The target is prefoldin subunit 2 from Diptera.

Target sequence: MSSEQIKNAKLIENEFQQLRNEQRNLVDNLGTLEMDLKEHKNVIETLKTVDPDRKCFRLIDGLLCERTVRVVMPQLIENKDLLEKNITKVTEDIIKKGEQINKYKQEHNIKFRGERAAGAGE

Starting minibinder sequence: MKEEEIKKKLKEAYKKALKVFEEFEKAVKKGGSIEEKIKYFDRFISLIKRARSLLEEVEASDDPDPSFLAFAQRLARRLSRRAQLMAALLLPD

Predicted structure:
């Protein structure tokens, strides 16, 4: 192989690994979002059983700021809804990345796997 | 500080934070005192501060690995989200 062919092969492998890394990051992100959503739902259900005028707190710039459950509950619900939207978006991005990876793999693995057996052609 | 050492310290802080969160949840479920809940909350905040400091080191480094940077940022965001949940559950008597 020429020096240019070796550089091109390394470039292709680097790009493929970057795509796989991006997908891994999306999958990891989805997992954390799903865990956060579950915990938000749990806390919201717990707070529904509490007097709306009971004191609680919001964390703002590292400070505990006194609030009531009534005031905090809408914020938690809004954050839960945002998490649901983010989960939908990341799920779509994972699917799109997978298609991108498969297309890239097919385009560059044709020399290994995408090719049907050499000499089988007409 | 090397990226591998930062990654190890981030994982340790995260594991400790999850355990602290579990103890906090137990205290809430059993109707624990506000003092007990604040103890776990303060420890959790300390771990968040450690995680944020480690993230700042990654962000300040020359040409950080994008995959590791994404991991560190995601971890810090997750801890911050949980801190808000804990604050809402402090519920002083």
């Amino acid at each position: 192989m020429s020096s240019e062919q070796i550089k091109n092969a390394k470039l292709i492998e680097n790009e493929f690994q970057q795509l796989r890394n991006e997908q891994r990051n999306l999958v990891d992100n989805l997992g954390t979002l799903e865990m956060d959503l579950k915990e938000h739902k749990n806390v919201i259900e717990t707070l529904k059983t509490v007097d709306p005028d009971r004191k609680c707190f919001r964390l703002i710039d590292g400070l505990l700021c006194e609030r009531t459950v009534r005031v905090v509950m809408p914020q938690l619900i809004e954050n839960k809804d945002l998490l649901e939207k983010n989960i939908t978006k990341v799920t779509e991005d994972i699917i799109k990345k997978g298609e991108q990876i498969n297309k890239y793999k097919q385009e560059h693995n044709i020399k290994f796997r995408g090719e049907r057996a050499a000499g089988a052609g007409e | 500080m090397k990226e591998e050492e930062i990654k190890k310290k981030l994982k340790e802080a995260y594991k400790k934070a999850l355990k602290v969160f579990e103890e906090f949840e137990k205290a809430v479920k059993k109707g624990g005192s506000i003092e007990e809940k604040i103890k776990y909350f303060d420890r959790f905040i300390s771990l968040i501060k450690r995680a944020r400091s480690l993230l700042e080191e990654v962000e300040a480094s020359d040409d950080p690995d994008p995959s590791f940077l994404a991991f560190a940022q995601r971890l810090a965001r997750r801890l911050s989200r949980r801190a808000q949940l804990m604050a809402a559950l402090l519920l002083p008597d």

All structures, and all gains, losses and neutral effects described here, are computational estimates rather than measurements.

The first variant combines I45L, L85Q and L91Y, and the result is a large predicted loss. The complex can no longer be modelled reliably. In the starting design, binder I45 only grazes target L59, but L85 packs against target E39, H40 and V43, while L91 rests on target L47, V50 and R54. Adding polar groups at these two packing sites may be costly, although the three effects cannot be separated. The starting design remains the current lead.

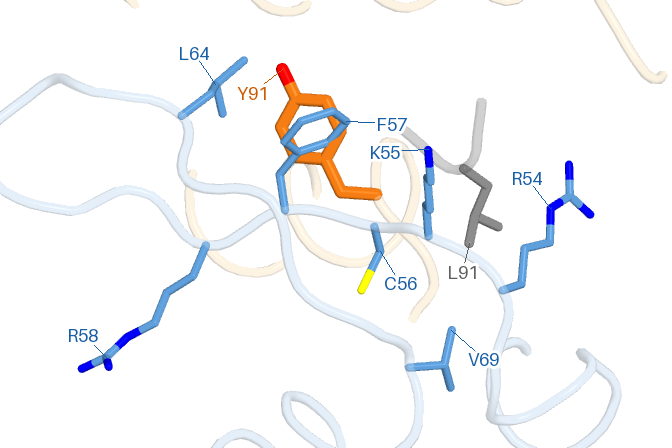
L91Y, laid onto the earlier design's pose near target R54, C56 and F57, with the old side chain gray, the new one orange and target residues blue. Dashes in these pictures mark polar contacts in a single prediction; the text goes by what most predictions agree on, which may be fewer bonds.

With A70M, L85F and L90F, the modelled interface deteriorates. Binder position 70 makes no lasting contact as either residue, and F85 meets the same target residues as the leucine it replaces. F90 keeps target F57 but loses target L64. Rigid aromatic rings may fit these sites less well than leucine, a reminder that a larger side chain need not reach more of the target.

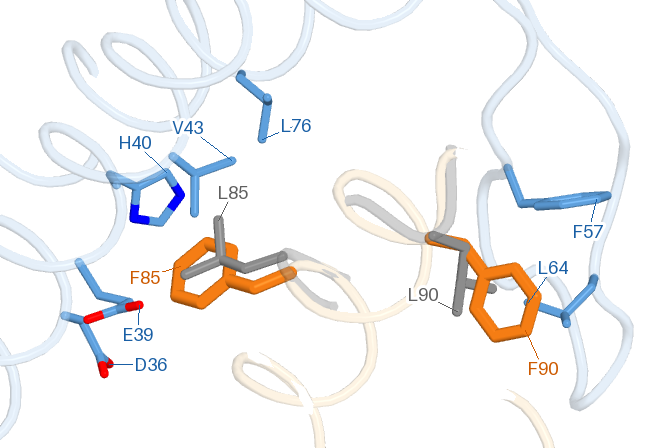
L85F and L90F among target E39, H40, V43, F57 and L64.

R78Y, R81L and A87Y together are strongly disfavored by the calculation, which finds no dependable binding arrangement. Both binder arginines form salt bridges with target D36 in the current lead, and neither replacement carries a charge. Binder A87 lies against target F57 and R58 and makes a backbone hydrogen bond to F57, so a tyrosine there could also crowd a close approach between the chains.

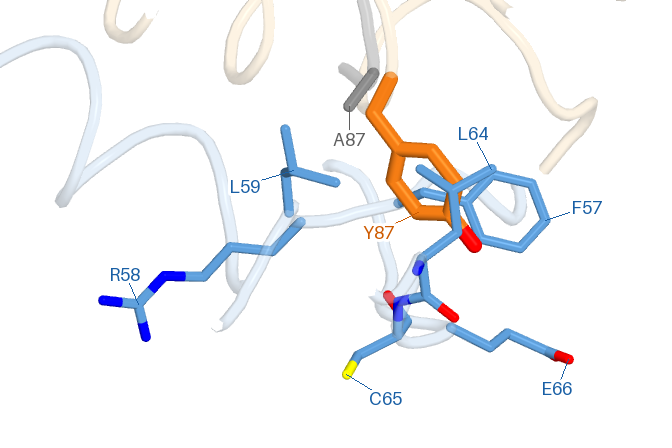
A87Y, laid onto the earlier design's pose beside target F57, R58 and L59.

Predicted binding is much weaker with F41V, L85K and L89P, and the binder's placement becomes uncertain. Each substitution alters a hydrophobic contact. Valine shortens the side chain that covers target L59 and L64, lysine brings a charge next to target V43, and proline replaces a leucine packed against target V43, T46 and L47. Proline also lacks the amide hydrogen used in helical hydrogen bonding and may distort the end of the binder's third helix.

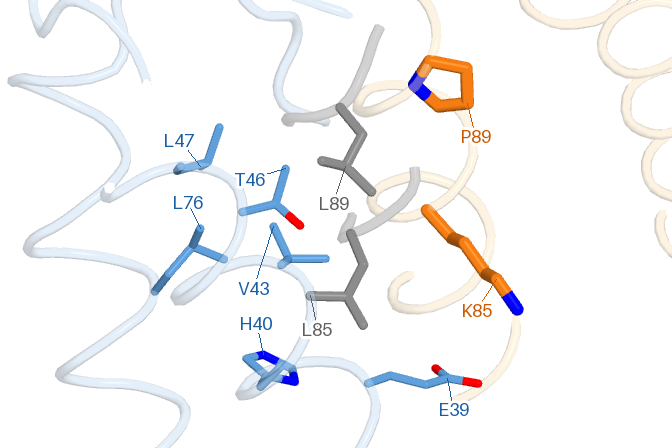
L85K and L89P facing target E39, H40, V43, T46 and L47.

The combination of R81K, L89P and P92L is predicted to destabilize the complex severely, again leaving no trustworthy model. Lysine preserves the charge of binder R81, near target D36, whereas P92L replaces a rigid loop residue that lies on target K55 and F57. L89P is shared with the previous variant, which makes it a reasonable suspect, but it has not been tested alone.

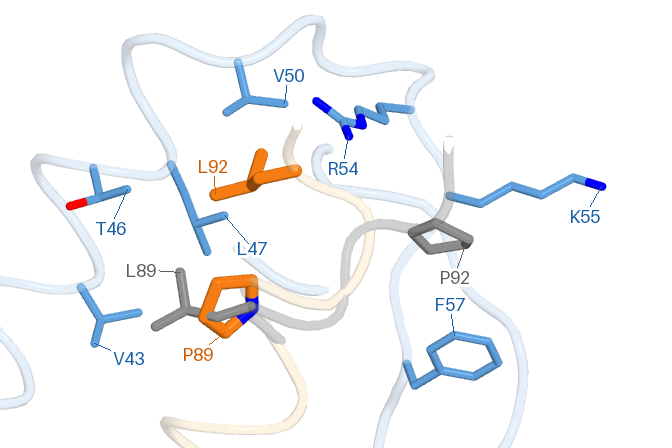
P92L and L89P, laid onto the earlier design's pose near target V43, L47, K55 and F57.

R74L, R81Q and L91F produce a predicted gain. On the binder's third helix, L74 keeps the contact with target N29 and adds L33, a natural partner for leucine. Q81 gives up the salt bridge to target D36 and only brushes target H40, N79 and L83. In the terminal loop, F91 loses a backbone hydrogen bond to target R54 but packs against it, along with L47, V50 and now C56.

Elsewhere, binder K7 and K11 form salt bridges with target D28 and K7 hydrogen-bonds to target N25, while binder L89 slips off target T46. Broader hydrophobic packing and the new ion pairs plausibly outweigh what is lost, though no one substitution can take the credit. This variant becomes the current lead.

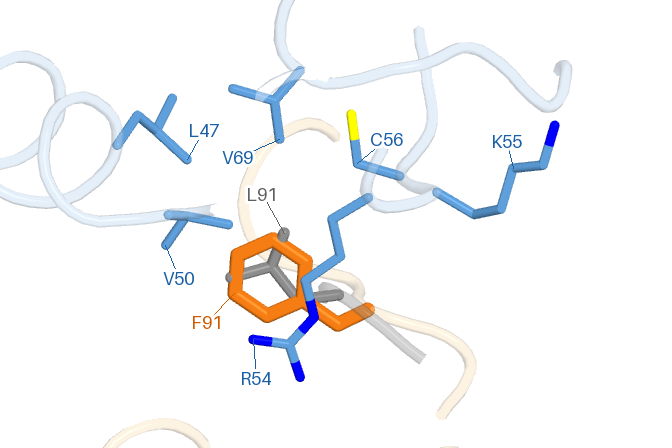
L91F against target L47, V50, R54 and C56.

The single substitution R78H causes a large predicted loss, and the chains no longer settle into a credible complex. In the current lead, binder R78 packs against target T32, L33, D36 and L83 and forms a salt bridge with D36. Histidine is shorter and mostly uncharged at neutral pH, so it probably supplies neither the reach nor the ion pair. Here the effect can be assigned to one position.

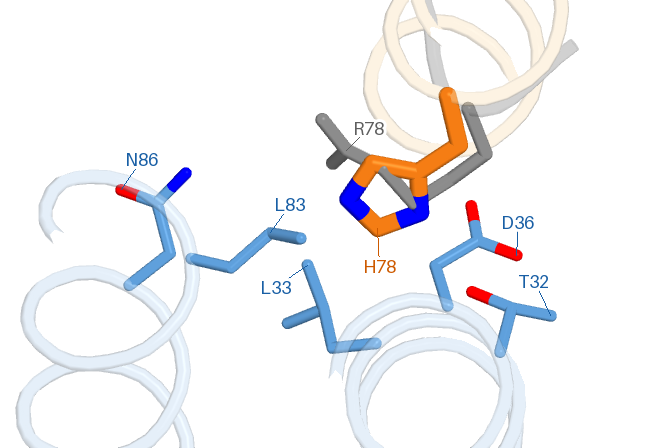
R78H, laid onto the earlier design's pose near target T32, L33, D36 and L83.

The modelled interface deteriorates sharply with D65Y, A88L and D93K, even though some contacts are added. Binder Y65 packs on target Q18, hydrogen-bonds to its backbone and removes a negative charge near target E22. L88 keeps the backbone hydrogen bond to target F57 and reaches target V72 and L76. However, K93 loses the salt bridge to target R54, binder R78 leaves target L83, and binder L85 leaves target L76. The charge reversal may be costly, or the bulkier residue 88 may displace its neighbors.

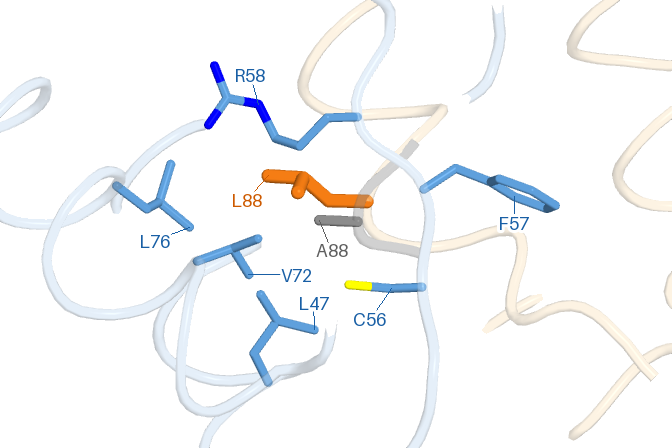
A88L among target F57, V72 and L76.

K11E, L85M and F91M are disfavored by the calculation. Binder E11 loses the salt bridge to target D28, as expected when two acids face each other, and nearby K7 and Y14 lose contacts too. M85 no longer touches target L76, and M91 gives up target C56, although it regains the backbone hydrogen bond to target R54. Poorer charge pairing and thinner packing could both contribute.

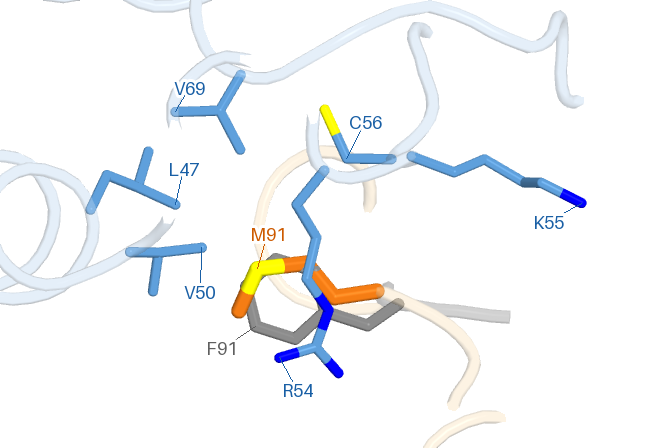
F91M beside target L47, V50, R54 and C56.

Y14Q, in the binder's first helix, is predicted to stabilize the complex. The tyrosine packs on target T32 and hydrogen-bonds to target D36, whereas the glutamine simply hydrogen-bonds to T32. A slimmer, flexible polar side chain may suit this polar stretch of helix better, but the contacts alone do not account for the gain. Y14Q is carried forward into the current lead.

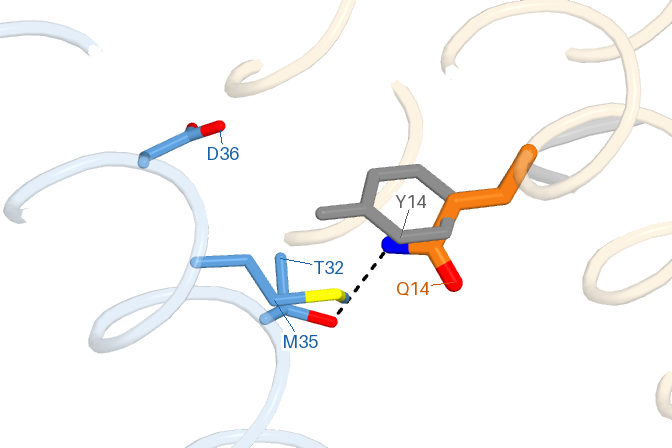
Y14Q near target T32, M35 and D36.

With K11R, F41M and L89H, predicted binding is far weaker and no reliable binding mode emerges. Arginine retains the charge that binder K11 offers target D28, so it is chemically the mildest change. Methionine removes the ring that covers target L59 and L64, and histidine sets a polar group against target V43 and L47. Disturbed hydrophobic packing is the likelier explanation.

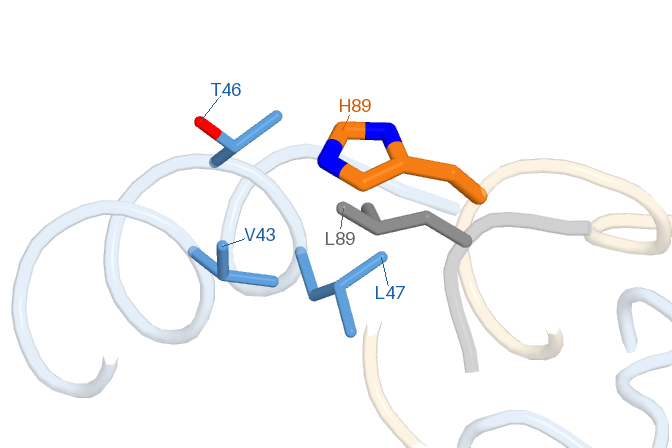
L89H next to target V43, T46 and L47.

A large predicted loss follows R78Y, A88S and L89K, with the binder's position again unresolved. Tyrosine cannot replace the salt bridge from binder R78 to target D36, and the histidine variant has already shown how sensitive that position is. Serine adds a hydroxyl where the binder's backbone meets target F57, and lysine brings a charge to target V43 and L47, so several penalties may coincide.

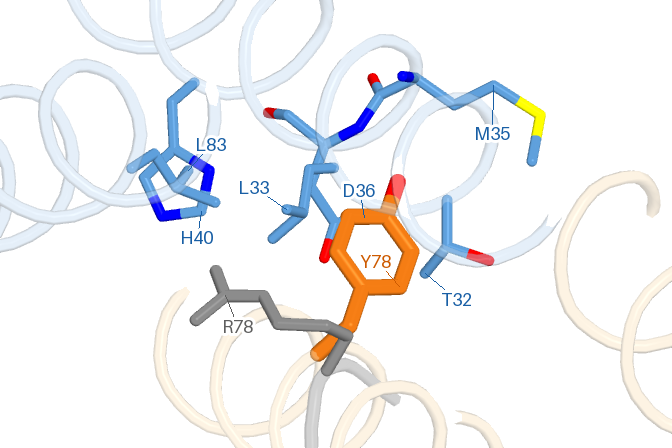
R78Y, laid onto the earlier design's pose near target T32, L33, D36 and L83.

The calculation strongly disfavors K11M, A83Y and Q84L and yields no convincing complex. Methionine cannot form the salt bridge with target D28. Binder A83 only skims target L59, and tyrosine may be too large for that space. Binder Q84 both packs on target L59 and hydrogen-bonds to its backbone, and leucine, though suited to the packing, has no side-chain group that could make such a bond.

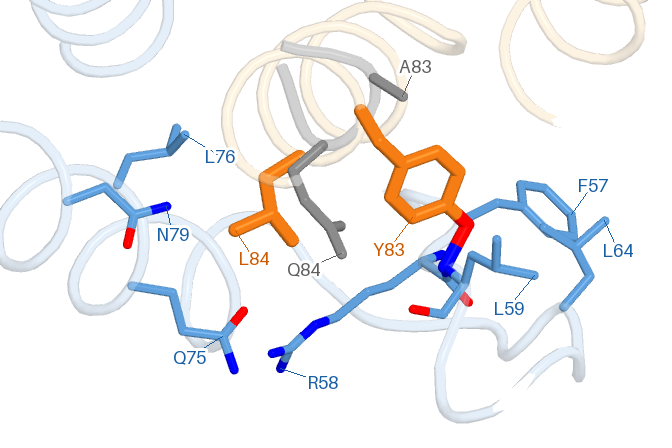
Q84L and A83Y near target F57, R58, L59 and L64.

E25N gives a predicted loss. Locally the change looks helpful, since binder E25 sits close to the like charge of target E39 and asparagine hydrogen-bonds to it instead. Binder R78 also gains a hydrogen bond to target N29. Yet along the first helix, K7 loses its salt bridge to target D28, Q14 its bond to target T32, and L18 its packing on target M35. Asparagine, a poorer helix former, may unsettle or shift this helix.

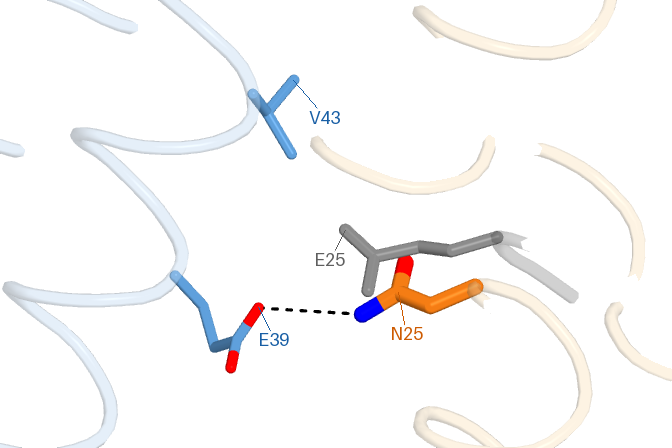
E25N beside target E39 and V43.

A87V leaves predicted binding essentially unchanged. Valine keeps the alanine's backbone hydrogen bond to target F57 and extends its packing from target F57 and R58 to L59 and L64. Meanwhile, neighboring binder A88 loses its own backbone hydrogen bond to F57. The two effects may cancel, and the current lead retains alanine.

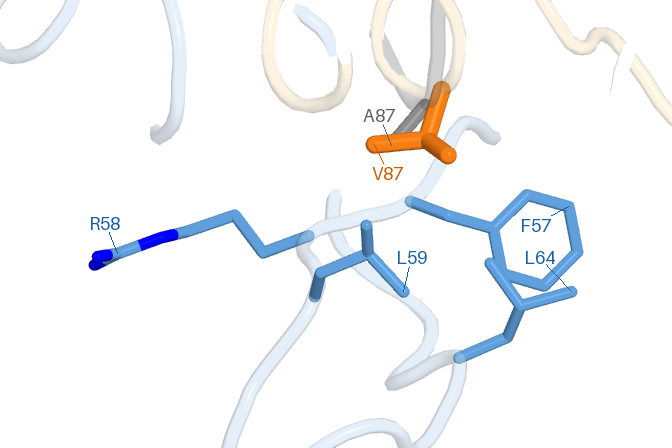
A87V against target F57, R58, L59 and L64.

L90M is likewise neutral in the calculation and is not adopted. Methionine in this binder loop still packs on target F57 but no longer reaches target L64. That contact therefore seems dispensable here, which suggests that its loss alone does not explain the earlier result with L90F and its two companion substitutions.

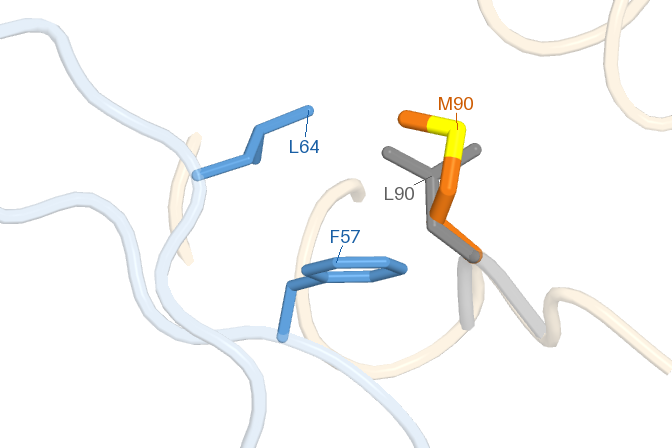
L90M near target F57 and L64.

L74K is predicted to destabilize the complex. Binder L74 packs against target N29 and L33, while lysine finds no stable partner. Binder R78 gains a hydrogen bond to target N29, but K7 and K11 lose their salt bridges to target D28. Those bridges first appeared in the variant that introduced L74, so the leucine may help seat the first helix as well as providing its own packing.

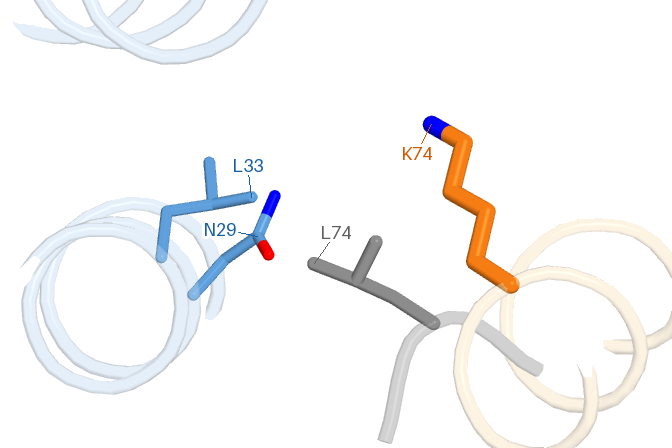
L74K opposite target N29 and L33.

With L18R, the modelled interface deteriorates. Arginine still packs on target M35, but its charged tip is a less natural match for methionine than leucine is. Farther away, binder K7 loses its salt bridge to target D28, and binder D65 moves away from target Q18 and E22. A small shift of the binder may be responsible, since the local contact explains little. The current lead is retained.

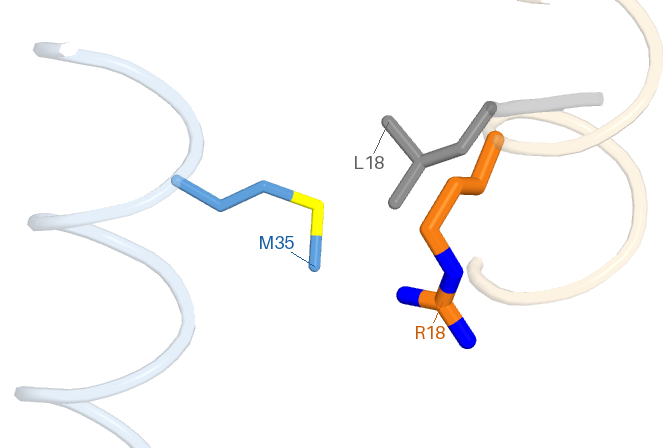
L18R beside target M35.

The best design overall carries Y14Q, R74L, R81Q and L91F. Its predicted binding is much stronger than that of the starting design, and its interface is modelled with confidence.

Final sequence: MKEEEIKKKLKEAQKKALKVFEEFEKAVKKGGSIEEKIKYFDRFISLIKRARSLLEEVEASDDPDPSFLAFAQLLARRLSQRAQLMAALLFPD

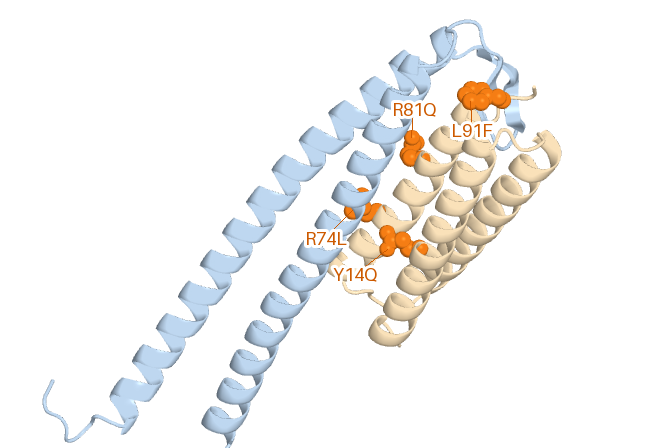
The final complex, with the target pale blue, the binder pale orange and side chains that differ from the start shown as orange spheres.

Against this target, the predictions favor an interface carried mainly by the binder's third helix and terminal loop. The clearest requirements, each tested alone, are a long, positively charged arginine at binder position 78 for target D36 and a hydrophobic leucine at 74 for target L33. In the first helix, they favor glutamine over tyrosine at 14, facing target T32, and leucine over arginine at 18, facing target M35.

Evidence from combined substitutions supports binder leucines at 85 and 89 around target V43, phenylalanine at 91 on target L47, V50 and C56, and phenylalanine at 41 on target L59 and L64. It also supports keeping binder K11 opposite target D28, D93 opposite target R54, and Q84 bonded to the backbone of target L59. Small residues at binder 87 and 88 appear to suit backbone pairing with target F57, with valine tolerated at 87, while position 90 accepts methionine and position 81 can do without its charge.

The predictions argue against proline or polar side chains in the hydrophobic contacts, bulky residues where the backbones meet, and reversal of paired charges. They also caution against judging a substitution by its own contacts, because a new local bond, as with E25N, can come at the expense of interactions along an entire helix.